# Variants of an antibody Fv against tRNA 2-thiouridine synthesizing protein A

The target is tRNA 2-thiouridine synthesizing protein A from Halobacteria. The site is a largely helical surface, rich in basic side chains and bordered by an acidic strand.

Target sequence: MECVDVTGEVCPRPALIVRRRLSDLEPDDELLVRGDYPPAKRNLRRTCTKHGYDVEDRPPSEDRDGGFELLIRPTEAAGSRRRAEDDDRR

Starting Fv: VH: EVQLVESGGGLVQPGRSLRLSCTASGFTFSSYNMSWVRQAPGKGLEWVAEISSPTPSIHTEYAESVKGRFTISRDDSKSIVYLQMNSLRTEDTALYYCTRDSNEDDISTTQIFDYMDVWGKGTTVTVSS VL: DIQMTQSPSSVSASVGDRVTITCRASQSIGSFLNWYQQKPGKAPKLLIYAASSLQSGVPSRFSGSGSGTDFTLTISSLQPEDFASYFCQQANSDVLTFGGGTKVEME

Here is the predicted structure of the unmutated complex.
Amino acid sequence: MECVDVTGEVCPRPALIVRRRLSDLEPDDELLVRGDYPPAKRNLRRTCTKHGYDVEDRPPSEDRDGGFELLIRPTEAAGSRRRAEDDDRR
Amino acid sequence: EVQLVESGGGLVQPGRSLRLSCTASGFTFSSYNMSWVRQAPGKGLEWVAEISSPTPSIHTEYAESVKGRFTISRDDSKSIVYLQMNSLRTEDTALYYCTRDSNEDDISTTQIFDYMDVWGKGTTVTVSS
Amino acid sequence: DIQMTQSPSSVSASVGDRVTITCRASQSIGSFLNWYQQKPGKAPKLLIYAASSLQSGVPSRFSGSGSGTDFTLTISSLQPEDFASYFCQQANSDVLTFGGGTKVEME
Repeated sequence: MECVDVTGEVCPRPALIVRRRLSDLEPDDELLVRGDYPPAKRNLRRTCTKHGYDVEDRPPSEDRDGGFELLIRPTEAAGSRRRAEDDDRR
Repeated sequence: EVQLVESGGGLVQPGRSLRLSCTASGFTFSSYNMSWVRQAPGKGLEWVAEISSPTPSIHTEYAESVKGRFTISRDDSKSIVYLQMNSLRTEDTALYYCTRDSNEDDISTTQIFDYMDVWGKGTTVTVSS
Repeated sequence: DIQMTQSPSSVSASVGDRVTITCRASQSIGSFLNWYQQKPGKAPKLLIYAASSLQSGVPSRFSGSGSGTDFTLTISSLQPEDFASYFCQQANSDVLTFGGGTKVEME
């Protein structure tokens, strides 16, 4: 499992950092993202699900309040590149 | 034509349950997030709950005022969103709207802007002794 | 939760007037702000998303501006059909909140 901490970062930097880490992630691996900025959490969920990643909220650690943890997993359709589901919006 | 039609509202006593339905037509239902928004008589708008499209997995969020009592769900084979409302209180009295939630992807900043672009006409829930 | 404060709560105006409505967030919300119009007895209608992007079919007399905490909806020349209530709404966090609304009514 790969980990990245975006604490102290504000949009758009959390999404850019995570996107870079996901591009290097092995298909069987997971990325745990920690942060403390709520808009980043919402945007990360939206961005990752749009690109075919599964996103799971993790309970905050006992040592840390007010933050978020997201577990991001490739789906079988993600492969070495994110599957292009539909680049048109509706 | 894109339409959302809510149903299931009515008069109920406090502590009872009610299930609202929202039937969608005219768009690819499974591609959209959906929300419930309510408006108490003579008052403003209050977001209640949202449910994501099912792919890759369902995600839900709730307003604090309803968390633990209300459950949002969807049946994509029927193009219906539900709101199960348990332990109803007088302050839940409102006109309940169903919304289709769209987004705009800003490629340059990797930001996704969400908004409620289609609204139903609403269904009235009255909780009174 | 992010509180959204709209002002004024109401404004009396005449056709042709320039009307400005403000919305203030309790914390920075970037450009994650939407504006909705609601006419009496009707459902809300989206006017503006992402602070300044005009929704399709909305007249160009409507415009939005601002980022961070301070946002403005402007109607450059009020028309008879613009007498309505207007609501801002943040989409910055997982819990969405609306402003309290501004009623624009005939003087």

All structures and binding changes here are computed, not measured in a laboratory. Binder residues carry a VH or VL prefix and are numbered sequentially along each chain; unprefixed residues belong to the target. Each variant is built on and compared with the baseline, the best design so far.

## CDR-H3 and CDR-H2 at the helices and strand

The first variant combines VH Ser102→Gly with VH Asn103→Arg and ranks lower than the starting design. Beforehand, VH Ser102 has no stable contact and VH Asn103 only grazes target Lys50. The variant cannot be placed reliably on the target, so repulsion from Lys50 and added loop flexibility are only possible explanations.

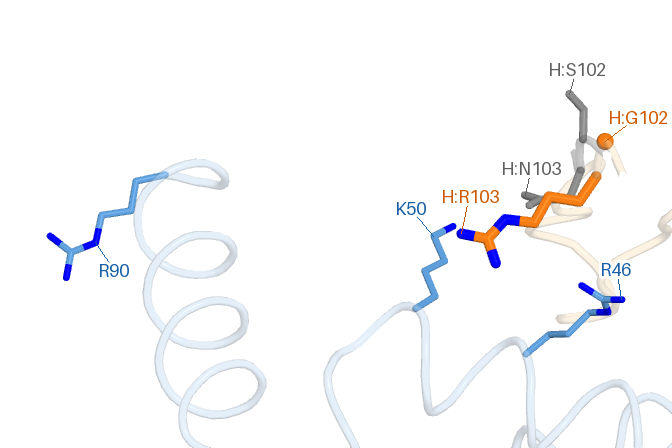
VH Asn103→Arg and VH Ser102→Gly, with old side chains in gray, new ones in orange, and target Arg46, Lys50 and Arg90 in blue. Here and below, any dashes link polar atoms that lie close in one sampled model; the text follows the consensus of the predictions, so the two can differ.

With VH Ser57→Arg and VH Thr110→Trp, the modelled interface improves greatly, and both enter the baseline. VH Ser57 offers a hydrogen bond to target Asp54, whereas the arginine forms salt bridges with Asp54 and Glu56 and bonds to the Val55 backbone, despite the like charge of nearby Arg73. VH Thr110 rests on target Leu16 and Arg19, while the broad tryptophan ring spans Ala15, Arg19, Leu22, Thr47, Cys48 and His51. Charge pairing and wider burial both plausibly help, but their shares cannot be separated.

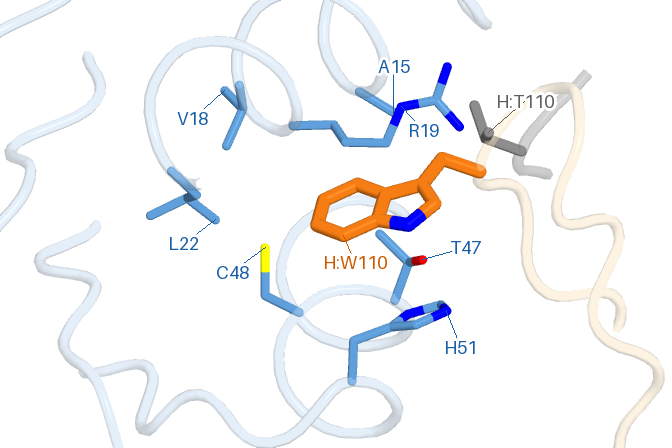
VH Thr110→Trp among target Ala15, Arg19, Leu22, Thr47, Cys48 and His51.

## CDR-H3 and the light-chain loops

Pairing VH Thr109→Met with VL Asp94→Trp is predicted to diminish binding. The methionine lies against target Pro12 just as the threonine does. VL Asp94, however, gives up salt bridges with Arg42 and Arg45 for a ring that merely brushes Arg45, suggesting that bulk cannot replace charge here.

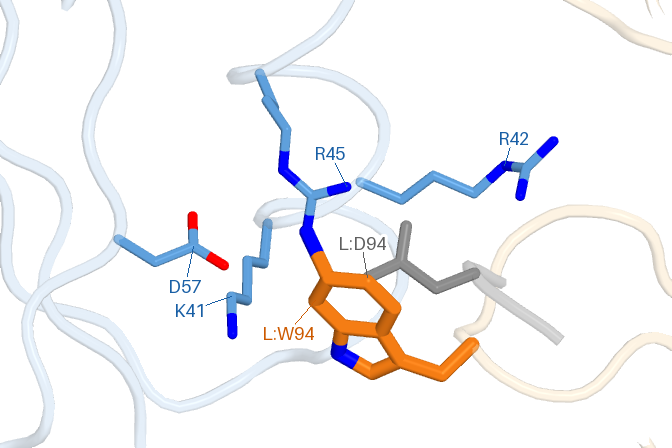
VL Asp94→Trp near target Lys41, Arg42 and Arg45.

VH Trp110→Phe with VL Ser28→Lys leaves the ranking essentially unchanged, and the baseline stands. Phenylalanine keeps most of the tryptophan's packing, though not that with target Leu22, and the lysine turns a marginal contact with Tyr37 into a backbone hydrogen bond. A smaller aromatic ring appears tolerable in this combination.

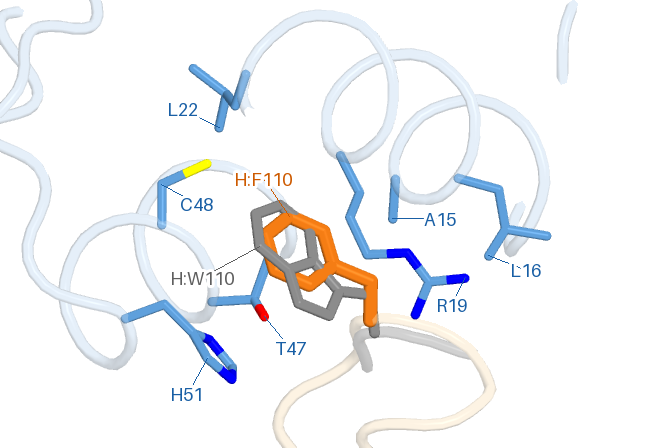
VH Trp110→Phe beside target Ala15, Arg19, Leu22, Thr47 and His51.

## The acidic strand and the helical face

The modelled interaction gets much weaker with VH Arg57→Leu and VH Asn103→Gly. Leucine cannot form the arginine's salt bridges and hardly reaches target Asp54 and Val55, while glycine loses the hydrogen bond that VH Asn103 now makes to Lys50. A hydrophobic side chain seems poorly matched to this charged strand.

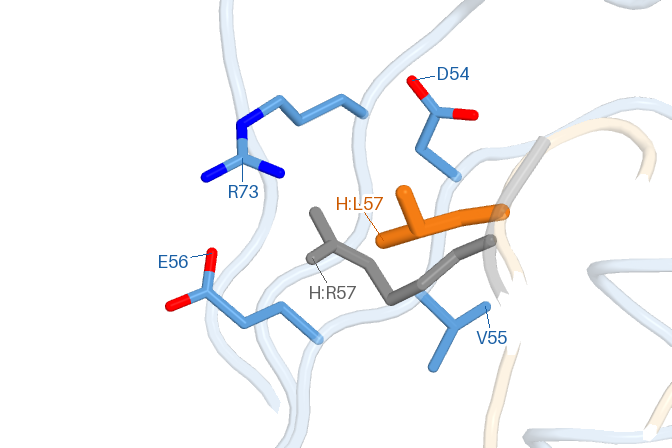
VH Arg57→Leu opposite target Asp54, Val55, Glu56 and Arg73.

A variant carrying VH Trp110→Gln and VL Asn92→Lys ranks lower. Glutamine packs against target Leu16 and Arg19 and hydrogen-bonds to the latter, but no longer covers Thr47, Cys48 or His51. VL position 92 keeps its contact with Pro39, so the missing ring is the likelier cause, although extra positive charge may also matter.

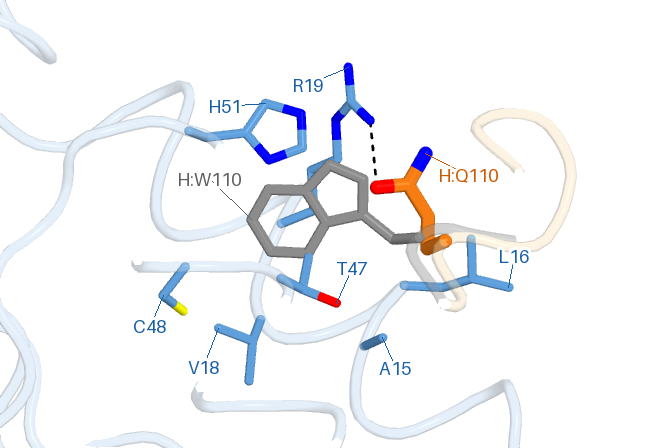
VH Trp110→Gln with target Leu16, Arg19, Thr47, Cys48 and His51.

When VH Asp105→Asn accompanies VH Trp110→Leu, the modelled interface deteriorates sharply. The asparagine loses the aspartate's hydrogen bond to target His51 and removes a negative charge near Lys50. Leucine reaches only Ala15, Leu16 and Arg19, which suggests that hydrophobicity without a ring's breadth is insufficient. VH Arg57 also loses its hold on Glu56.

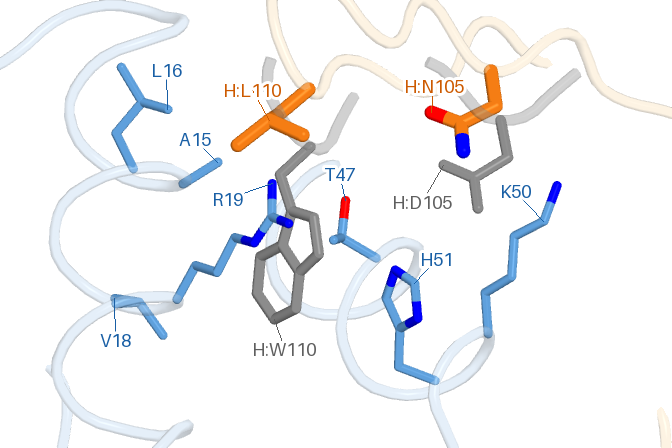
VH Trp110→Leu and VH Asp105→Asn near target Ala15, Leu16, Arg19, Lys50 and His51.

VH Thr55→Asp together with VH Asp114→Phe ranks far lower. In the baseline, VH Thr55 only skims target Thr49, whereas VH Asp114 forms salt bridges with Arg42 and Arg46. No dependable bound structure emerges for the variant, so the new contacts are unknown, but removing the arginines' acidic partner is a likely cause.

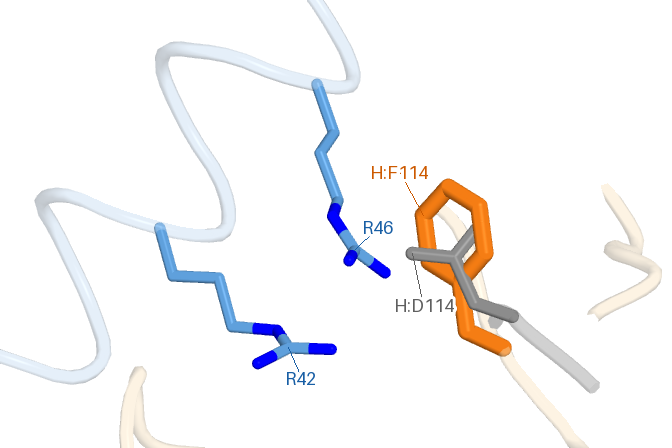
VH Asp114→Phe beside target Arg42 and Arg46.

Combining VH Arg57→Lys with VH Ile112→Thr weakens the modelled interaction. Lysine keeps the charge but loses the salt bridges, scarcely meeting target Asp54. Threonine retains the isoleucine's contacts with Asn43 and Arg46, but trades packing on Thr47 and Lys50 for a hydrogen bond to Thr47. Either substitution could account for the decline.

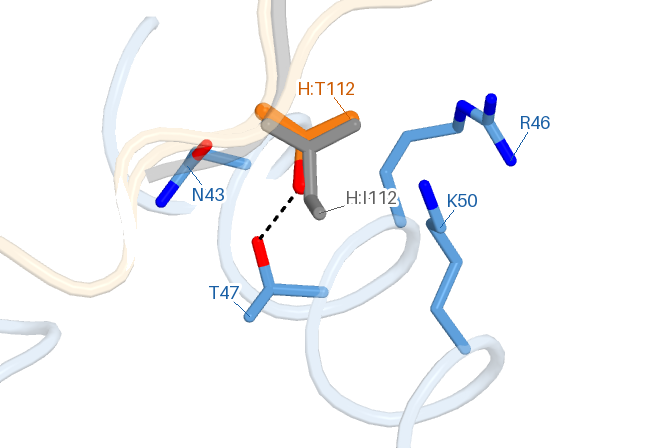
VH Ile112→Thr among target Asn43, Arg46, Thr47 and Lys50.

VH Arg57→Ser with VH Asn103→Gly is predicted to diminish binding. Serine offers only a hydrogen bond to target Asp54 in place of the salt bridges, and glycine again forfeits the bond to Lys50. The earlier leucine variant shares this glycine and falls further, so serine is preferred to leucine at VH position 57, probably because it can still bond to the strand.

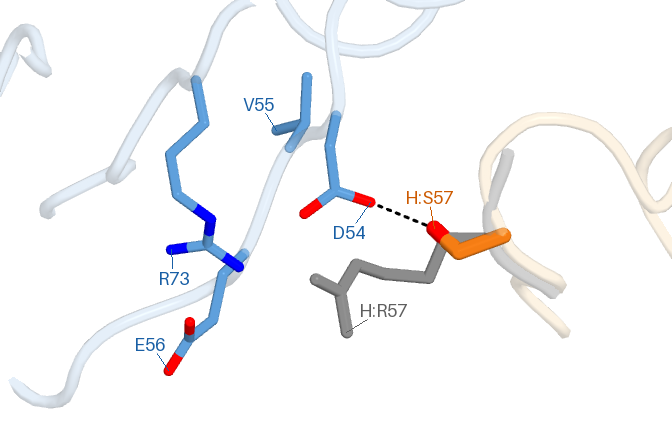
VH Arg57→Ser opposite target Asp54, Val55, Glu56 and Arg73.

## Around target Lys50 and His51

The variant with VH Pro56→Thr and VH Asn103→Asp ranks about level with the baseline and is not carried forward. The proline's packing on target Asp54 gives way to glancing contacts, while the hydrogen bond to Lys50 becomes a salt bridge. These effects may cancel, or both may be small.

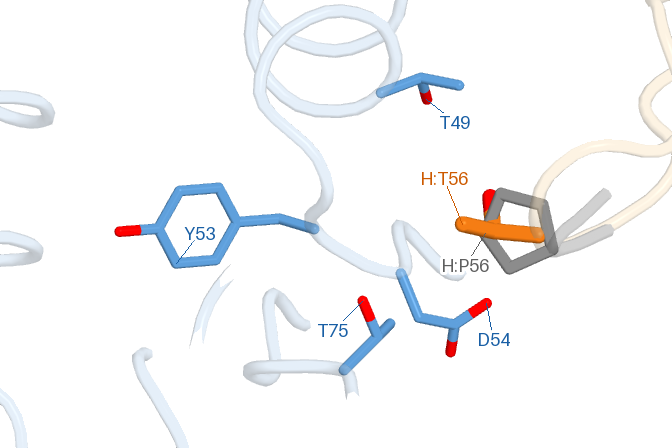
VH Pro56→Thr near target Thr49, Tyr53 and Asp54.

VH Glu50→Leu with VH Asp105→Glu is predicted to boost binding, and this variant becomes the baseline. The longer acid at VH position 105 keeps the hydrogen bond to target His51, packs against Lys50 and His51, and forms a salt bridge with Lys50. VH Leu50 gives up a salt bridge to Arg42 and makes no lasting contact. Elsewhere, CDR-L1 gains contacts with Tyr37, while VH Arg57 loses its salt bridge to Asp54. The glutamate's reach is a plausible explanation, though it is not tested alone.

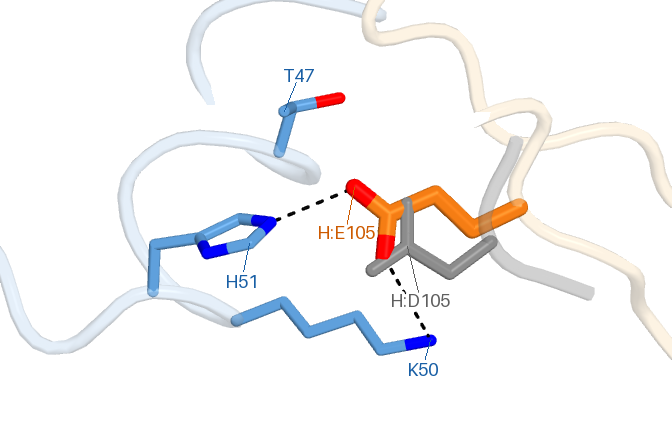
VH Asp105→Glu beside target Thr47, Lys50 and His51.

## The tip of CDR-H3

With VH Thr109→Ser and VH Gln111→Ile, the modelled interface deteriorates markedly. Serine lacks the threonine's methyl group and largely loses contact with target Pro12. Isoleucine keeps the glutamine's packing on Pro12 and Asn43 and adds Cys11, but the intervening VH Trp110 loses Ala15 and Cys48. The loop tip may shift, although these contacts do not fully explain so large a drop.

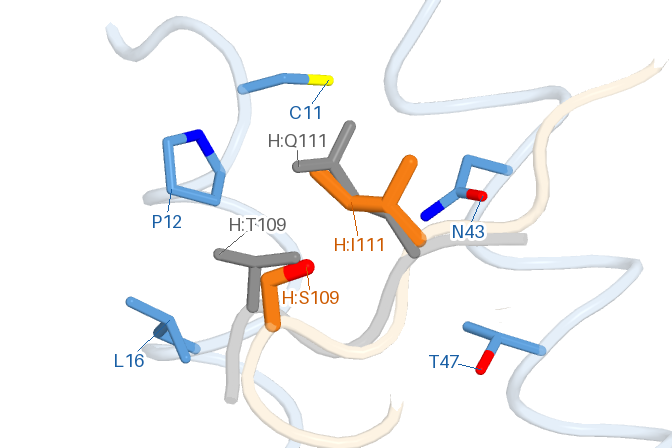
VH Gln111→Ile and VH Thr109→Ser near target Cys11, Pro12, Leu16 and Asn43.

A variant with VH Ser108→Asp and VH Trp110→Phe ranks lower. VH position 108 remains at the fringe of target Leu16 and Arg19, while phenylalanine loses packing on Leu22 and Cys48 and cannot supply the hydrogen bond that tryptophan now makes to His51. Because phenylalanine is tolerated earlier, the cost may come from the aspartate or from the changed baseline.

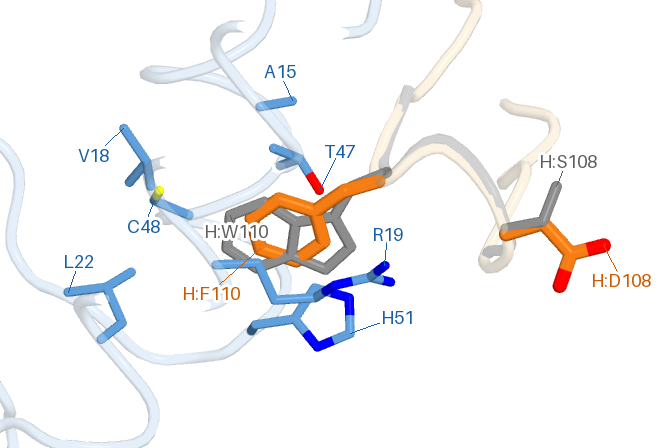
VH Trp110→Phe and VH Ser108→Asp with target Arg19, Leu22, Cys48 and His51.

## CDR-L3 at target Pro38 and Pro39

The modelled interaction gets stronger with VL Asn92→Ala and VL Ser93→Thr, and both are kept. Alanine preserves packing on target Pro39, though a backbone hydrogen bond to Arg42 is lost. Where the serine only grazes Arg42, threonine sits against Pro38 and Pro39, whose nonpolar rings probably suit its methyl group. VH Arg57 also regains its salt bridge with Asp54, while VH Trp110 sheds some contacts, so the effect may not be purely local.

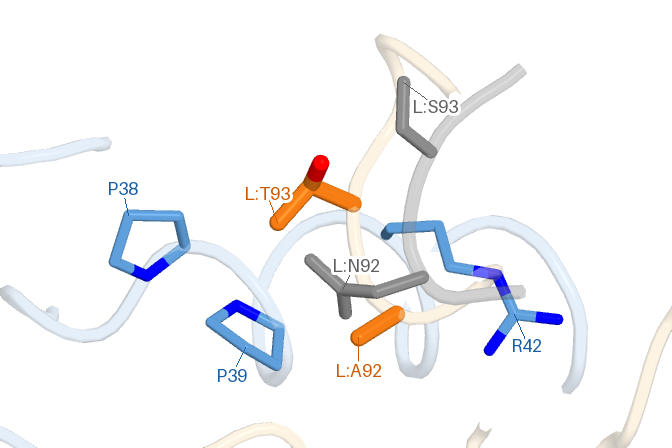
VL Asn92→Ala and VL Ser93→Thr beside target Pro38, Pro39 and Arg42.

## The whole interface

This variant is the best overall, ranking far higher than the start with a confidently predicted interface. It carries VH Glu50→Leu, VH Ser57→Arg, VH Asp105→Glu, VH Thr110→Trp, VL Asn92→Ala and VL Ser93→Thr.

Final Fv: VH: EVQLVESGGGLVQPGRSLRLSCTASGFTFSSYNMSWVRQAPGKGLEWVALISSPTPRIHTEYAESVKGRFTISRDDSKSIVYLQMNSLRTEDTALYYCTRDSNEEDISTWQIFDYMDVWGKGTTVTVSS VL: DIQMTQSPSSVSASVGDRVTITCRASQSIGSFLNWYQQKPGKAPKLLIYAASSLQSGVPSRFSGSGSGTDFTLTISSLQPEDFASYFCQQAATDVLTFGGGTKVEME

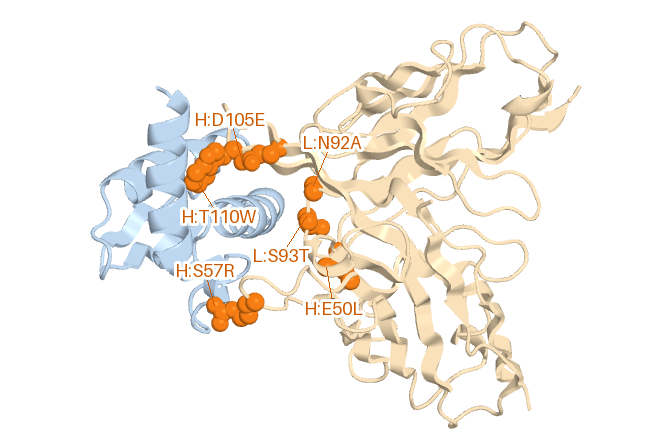
The final complex, with the target in pale blue, the binder in pale orange and side chains that differ from the start as orange spheres.

Because substitutions come in pairs, preferences at single positions are mostly inferences. The predictions favor a large aromatic residue at VH 110, with tryptophan spanning target Arg19, Leu22, Thr47 and His51, supported by packing from VH Thr109, VH Gln111 and VH Ile112. They favor acids facing the basic helix: VH Asp114 at Arg42 and Arg46, VL Asp94 at Arg45, and VH Glu105 at Lys50 and His51. At the edges, they favor arginine at VH 57 for the acidic strand and compact side chains at VL 92 and 93 for the target's prolines.

The changes to avoid, by these predictions, are nonaromatic residues at VH 110, shorter or hydrophobic ones at VH 57, aromatic replacements for VH Asp114 or VL Asp94, and serine and isoleucine together at VH 109 and 111.